Student: Which surface does the binder cover on the copper chaperone PCu(A)C from Pseudomonadota?

The target is: MKRHLALLVLPVLLGAAAPSPSATPQPSPANIHAANGWFRYLLPNIPAGGYMTLSNSGDSTTRLIGASSPACGTLMLHKTVNDGGTSTMEMVKSLTIPAHGQVSFAEGGYHLMCMKPKMKVGEKIGITLKFADGGDLLLLLPVYGPSGPSGA

The starting binder, a 90-residue minibinder, is: DDDDEEEIAFFKEAMEEAYEELKDEFGLIPEAEVDEDDDLSAEERELIKKMKKSYRKVKDSDDAEEVEREYFRFIANLERFLELRARRRR

Tutor: Its first and third helices cover a patch of strands and loops, including the target's L42 to P47 loop, H78, the stretch from T86 to M89, and M115 and K116. Every structure and binding effect here is computed, and none is measured.

Student: Are A18L, E21N and E79M together a favourable change to the binder?

Tutor: No, they are predicted to be strongly unfavourable. In the starting design, E21 hydrogen-bonds to the target's N45, A18 grazes N45 and I46, and E79 rests against L42. The candidate has no reliable bound structure, so its contacts cannot show which replacement is responsible.

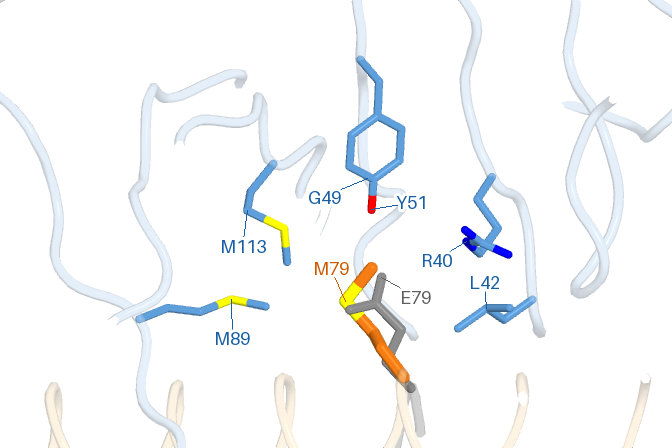
E79M is shown near the target's R40, L42 and Y51, with the old side chain gray, the new one orange and target residues blue. In every panel, a dashed line is a polar contact in that particular model; only those that persist from model to model count as bonds in the text.

Student: Should I worry about F72H, E79M and R90L?

Tutor: Yes, predicted binding worsens greatly. In helix 3, histidine at 72 keeps the target's H78 and M89 but loses M115, and L90 gives up a hydrogen bond to S147. M79 adds contact with M89. A polar ring may suit this methionine-rich patch poorly, though its effect isn't isolated.

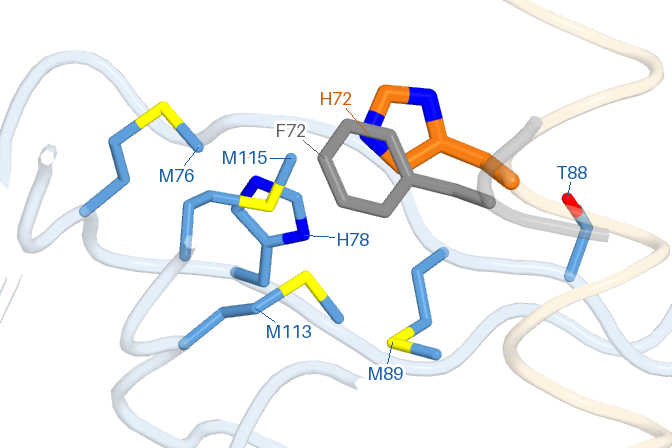
F72H is shown with the target's H78, M89 and M115.

Student: Is binding gained or reduced with F10Y and K50Q?

Tutor: Gained, by prediction, and this becomes the running best. Tyrosine keeps phenylalanine's contact with the target's M115, while position 50, in helix 2, has no lasting contact either way. Elsewhere, the binder's E79 now meets the target's R40 and hydrogen-bonds to Y51. The replaced residues' own contacts don't explain the gain.

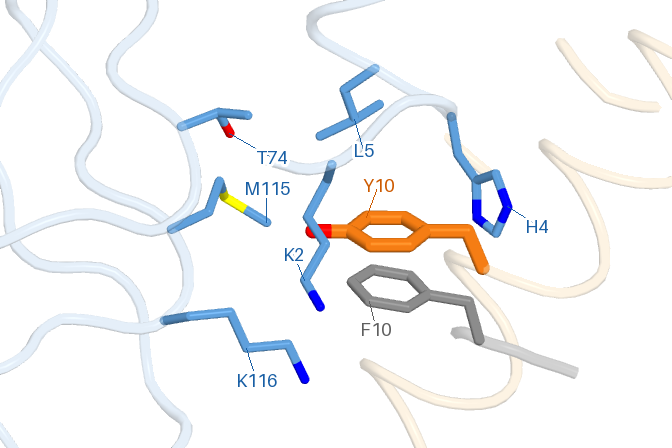
F10Y is shown with the target's M115 and K116.

Student: Would E6Y, E21L and F72L tighten or loosen the grip?

Tutor: Loosen it greatly, in the model, leaving no dependable pose. E6 has no steady contact to lose, but leucine can neither reproduce E21's hydrogen bond to the target's N45 nor offer F72's flat ring to H78, M89 and M115. Either loss could matter.

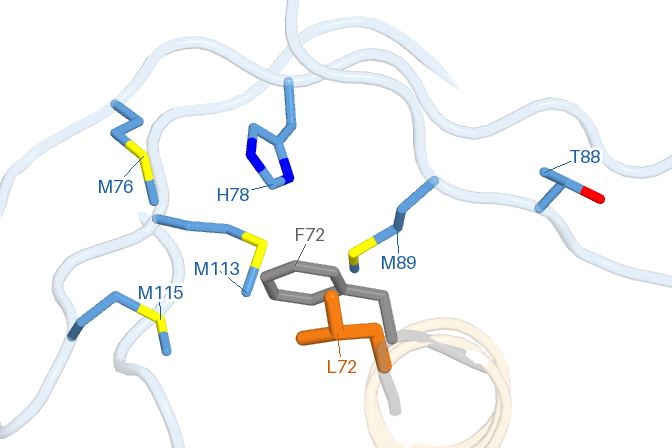
F72L is shown with the target's H78, M89 and M115.

Student: Is the candidate with E6Q and R69S worse than the running best?

Tutor: No, their predicted binding is comparable, and the running best stays. Position 6 remains uninvolved. R69 lies against the target's T88 and hydrogen-bonds to it through its own backbone, whereas serine only brushes it. The binder's E79 also loses the target's R40 and Y51, so these contacts look dispensable here.

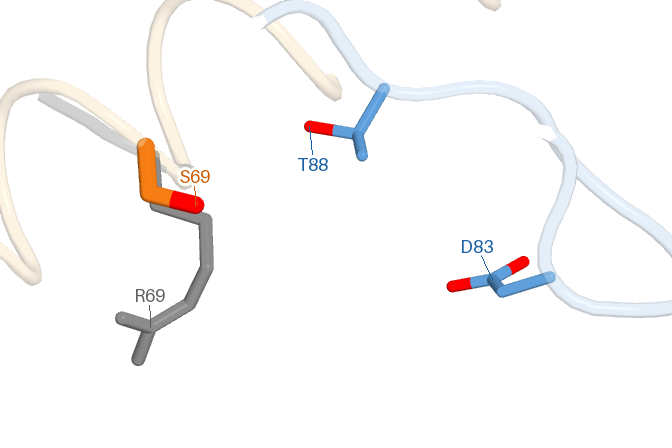
R69S is shown with the target's D83 and T88.

Student: Do E17Y, A18E and R73K favour binding?

Tutor: No, the prediction is very unfavourable. Y17 hydrogen-bonds to the target's N45 but gives up the salt bridge to K116, and E18 puts a charge against hydrophobic I46. K73 touches T86, without arginine's salt bridge to D83 or its hold on T88. Losing charge pairs at both helices plausibly contributes.

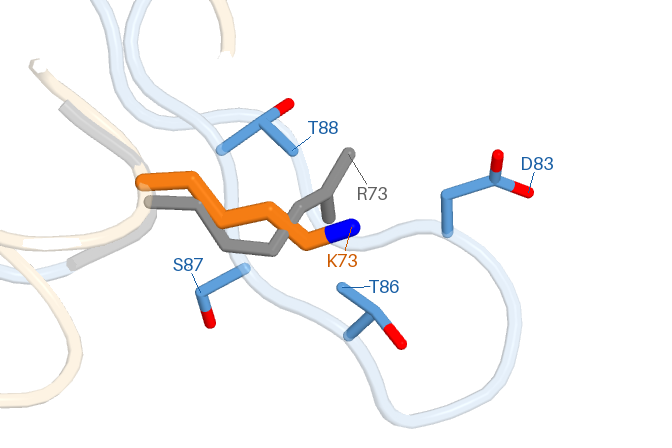
R73K is shown with the target's D83, T86 and T88.

Student: Might A18Y and E21Y wreck binding?

Tutor: Yes, it is predicted to fall sharply, with no trustworthy placement of the binder. Both helix 1 positions face the target's loop around N45. Large rings replacing a small alanine and a hydrogen-bonding glutamate may crowd that loop.

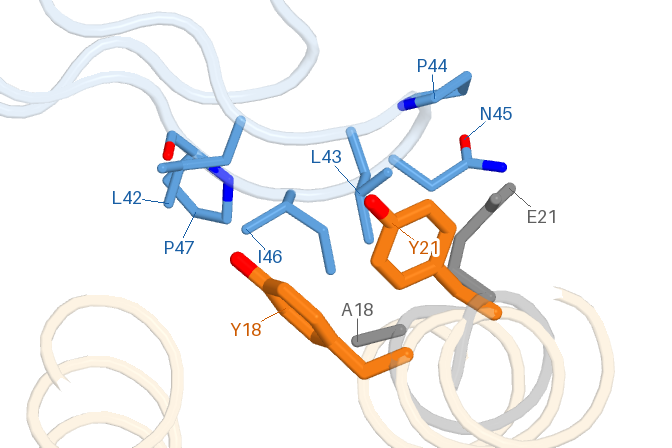
E21Y and A18Y, laid onto the earlier design's pose, are shown with the target's P44, N45 and I46.

Student: Do A76Y, E83I and R89E gain or lose affinity?

Tutor: They gain predicted affinity, and this is the new running best. In helix 3, A76 hardly reaches the target, whereas tyrosine lies against its T80 and S87. E83 sits near the target's similarly charged E107; isoleucine removes that pairing and contacts R40. The binder's position 89 has no steady contact either way. Filling space and relieving repulsion could both help, but the credit can't be divided.

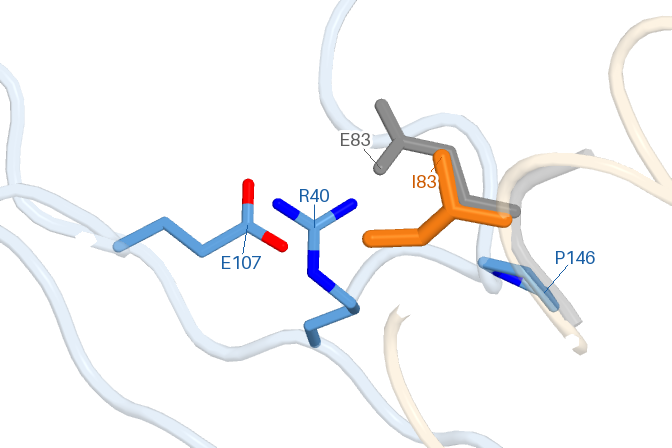
E83I is shown with the target's R40, E107 and P146.

Student: Would Y76Q and A86I tighten the hold or loosen it?

Tutor: Loosen it, the prediction says. Q76 touches the target's S87, T88 and M89 and hydrogen-bonds to the T88 backbone, but leaves T80. The binder's R73 loses its own bond to T88, while I86 meets the target's P146 just as alanine does. A new hydrogen bond may not repay the loss of a broad ring.

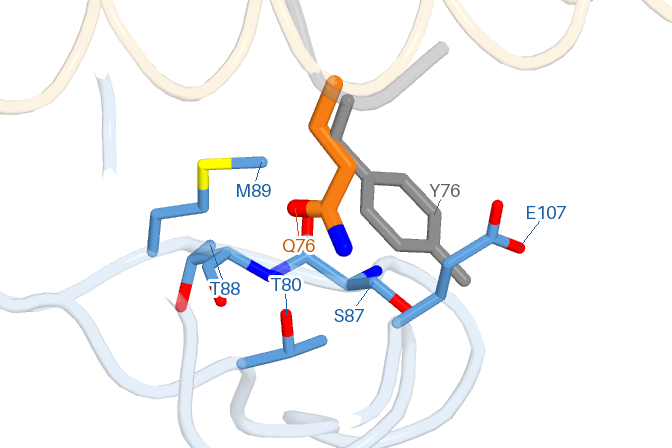
Y76Q is shown with the target's T80, S87, T88 and M89.

Student: Does the P30T, F72Y and L78V candidate bind worse than the running best?

Tutor: No, the two are predicted to be about level, so nothing is carried forward. Position 30, in a loop, has no steady contact, and V78 keeps the target's I46. Y72 retains H78 and M89 but loses M115, which suggests that losing M115 is not enough to explain the earlier histidine candidate.

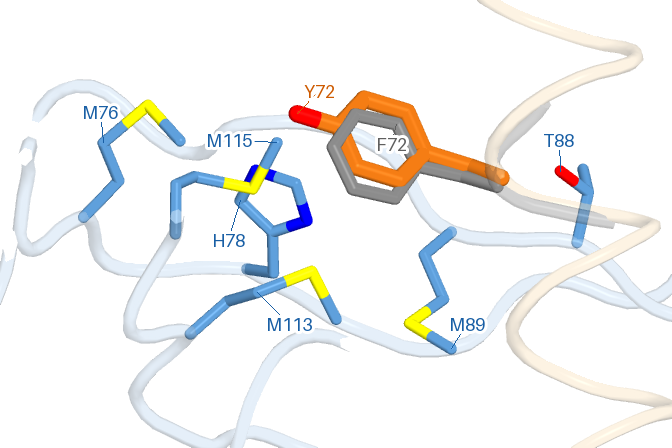
F72Y is shown with the target's H78, M89 and M115.

Student: Would you call Y10F, E21L and F72H favourable?

Tutor: No, computed binding is far poorer. F10 keeps the target's M115 but not K116. L21 trades the N45 hydrogen bond for hydrophobic contact with L43 and I46, and H72 meets M113 in place of M115, keeping H78 and M89. The lost bond and the smaller, more polar ring are both suspects.

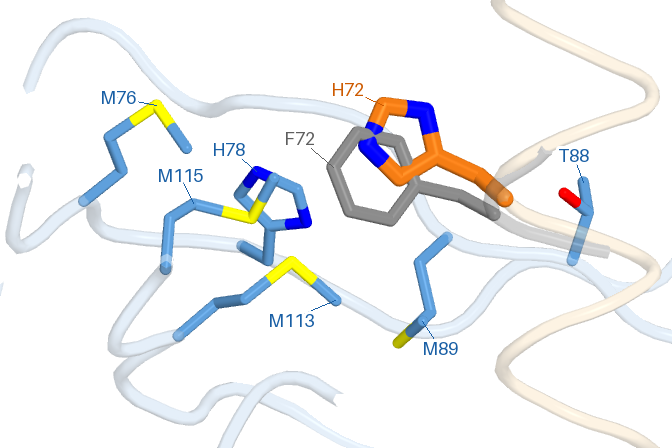
F72H is shown with the target's H78, M89, M113 and M115.

Student: Is there cause for concern with Y71L, R73K and L82M?

Tutor: Yes, a large drop in binding is predicted. L71 loses the target's M115, as does the binder's Y10, while M82 preserves contact with L42 and L43. K73 holds T88 but loses the D83 salt bridge and the hydrogen bonds to T86. Lysine keeps the charge, yet probably cannot bridge partners as arginine's branched tip does.

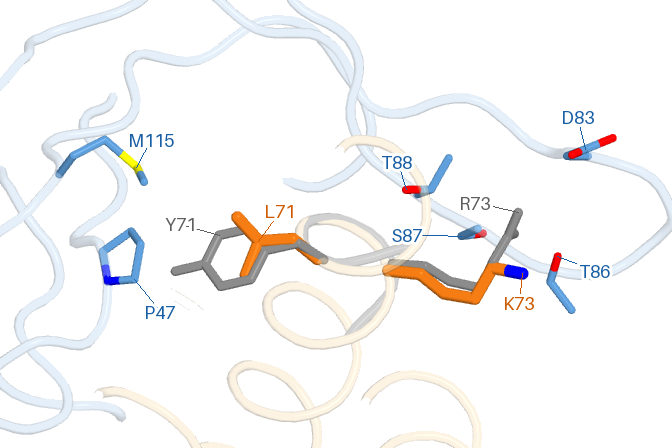
R73K and Y71L are shown with the target's D83, T86, T88 and M115.

Student: Does binding rise or fall with A14N and F72Y?

Tutor: Neither; it is predicted to stay about the same, and the running best stands. N14 gains a hydrogen bond to the target's K116 while the binder's Y10 loses that neighbour. Y72 again keeps H78 and M89 without M115, so tyrosine seems an acceptable substitute.

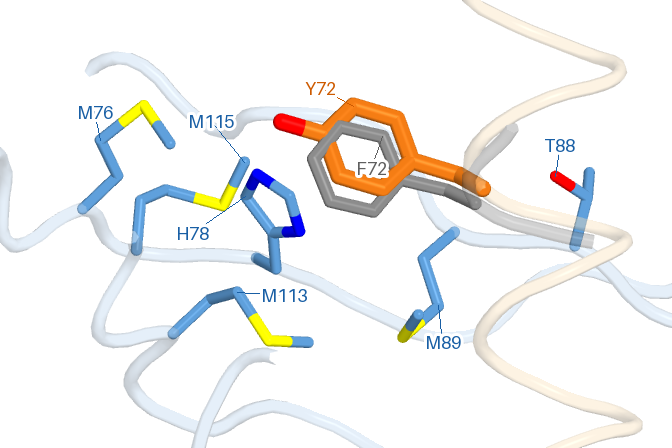
F72Y is shown with the target's H78, M89 and M115.

Student: Tighter or looser with E21Y and I83R?

Tutor: Looser, as modelled. Y21 lies against the target's L43 and P44 but lacks the N45 hydrogen bond. R83 forms a salt bridge with E107 and touches P146, yet brings positive charge beside R40. With opposite target charges so close, either charge at 83 may meet repulsion, although the change at 21 could also account for the decline.

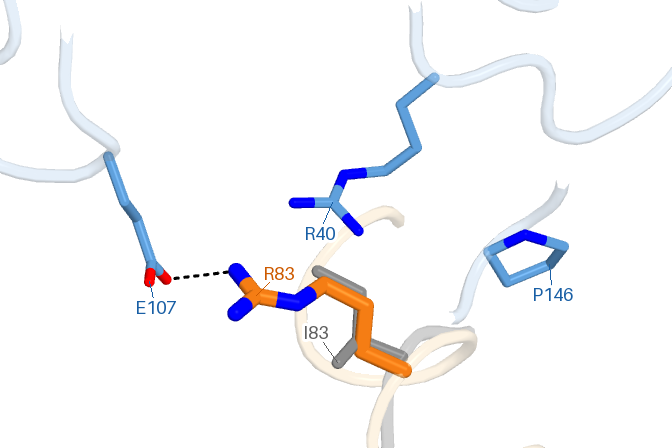
I83R is shown with the target's R40, E107 and P146.

Student: Is the candidate with Q50M, R73W and Y76F weaker than the running best?

Tutor: Yes, it is predicted to be weaker. W73 covers the target's S87 and T88 but loses arginine's salt bridge and hydrogen bonds. F76 shifts from T80 and S87 to M89, and M50 loses a faint touch on T86. Bulk seems a poor substitute for polar bonds at 73.

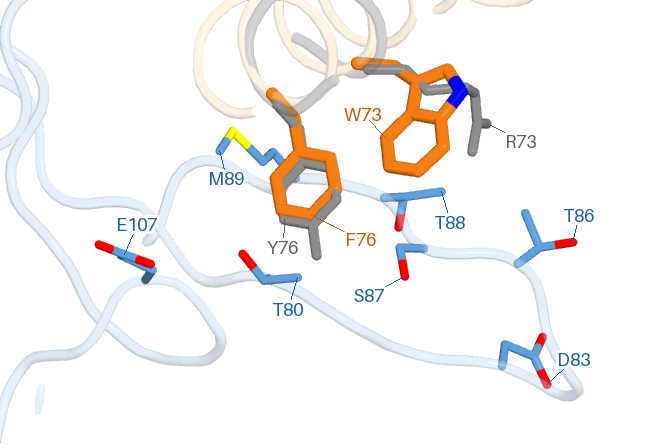
R73W and Y76F are shown with the target's D83, T86, S87, T88 and M89.

Student: Are R73H and I83D favourable for binding?

Tutor: No, the model finds them highly unfavourable. H73 touches the target's T86 and hydrogen-bonds to the S87 backbone, but no longer engages D83 or T88. Aspartate at the binder's position 83 leaves the target's R40 and bonds to S147. These new bonds apparently don't make up for what arginine and isoleucine provide.

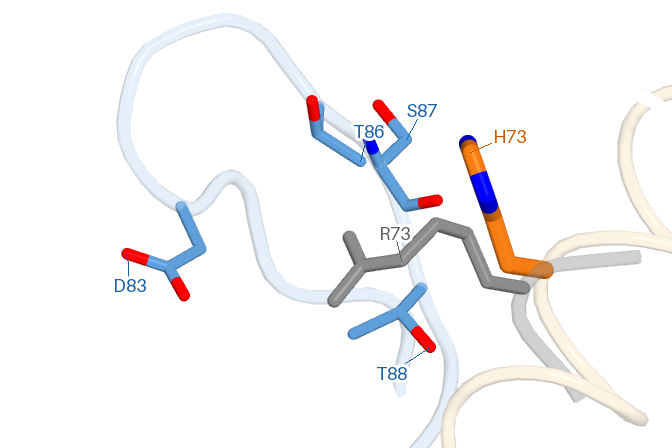
R73H is shown with the target's D83, T86, S87 and T88.

Student: Should F11A and Y76F worry me?

Tutor: Yes, predicted binding is much worse. F76 keeps the target's T80 and S87 and adds M89, and F11 has only a glancing contact with M115 to lose. However, the binder's E17 loses its salt bridge to the target's K116, and E21 its hydrogen bond to N45. F11 may help position helix 1, though the missing hydroxyl at 76 cannot be excluded.

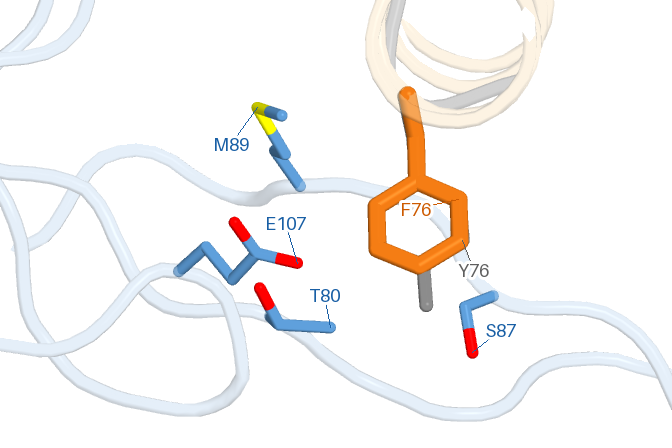
Y76F is shown with the target's T80, S87 and M89.

Student: Which design is best overall?

Tutor: The one carrying F10Y, K50Q, A76Y, E83I and R89E. It is predicted to bind far better than the start, with a confidently modelled interface.

Its sequence is: DDDDEEEIAYFKEAMEEAYEELKDEFGLIPEAEVDEDDDLSAEERELIKQMKKSYRKVKDSDDAEEVEREYFRFIYNLERFLILRARRER

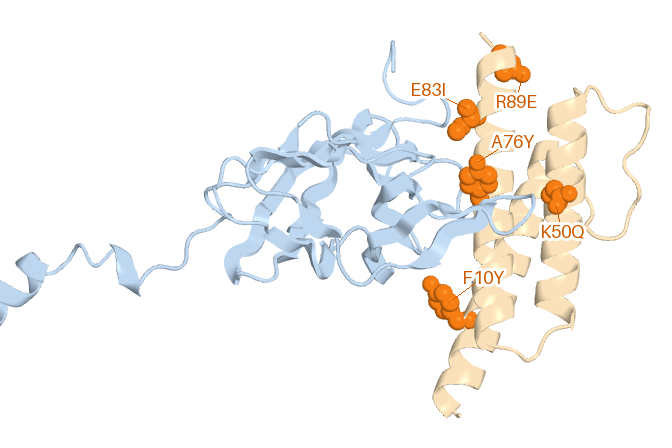
The whole final complex is shown with the target pale blue, the binder pale orange and side chains that differ from the start as orange spheres.

Student: So what does this target want from a binder?

Tutor: The predictions favour a hydrophobic centre with specific polar contacts around it, though every candidate combines replacements, so single preferences remain inferences. On helix 3, they favour phenylalanine or tyrosine at 72 against the target's H78 and M89, arginine at 73 for its D83, T86 and T88, and tyrosine at 76 over T80 and S87. Uncharged isoleucine suits 83, beside the target's R40. The binder's Y71, I75, L78 and L82 supply further hydrophobic cover, from the target's M115 to its L42 to P47 loop.

On helix 1, they favour tyrosine at 10 by the target's M115, glutamate at 17 for K116 and glutamate at 21 for N45, with A18 kept small and F11 kept large. They argue against replacing E21 or R73, against histidine or leucine at 72, and against a charge at 83, even when the change brings a new contact.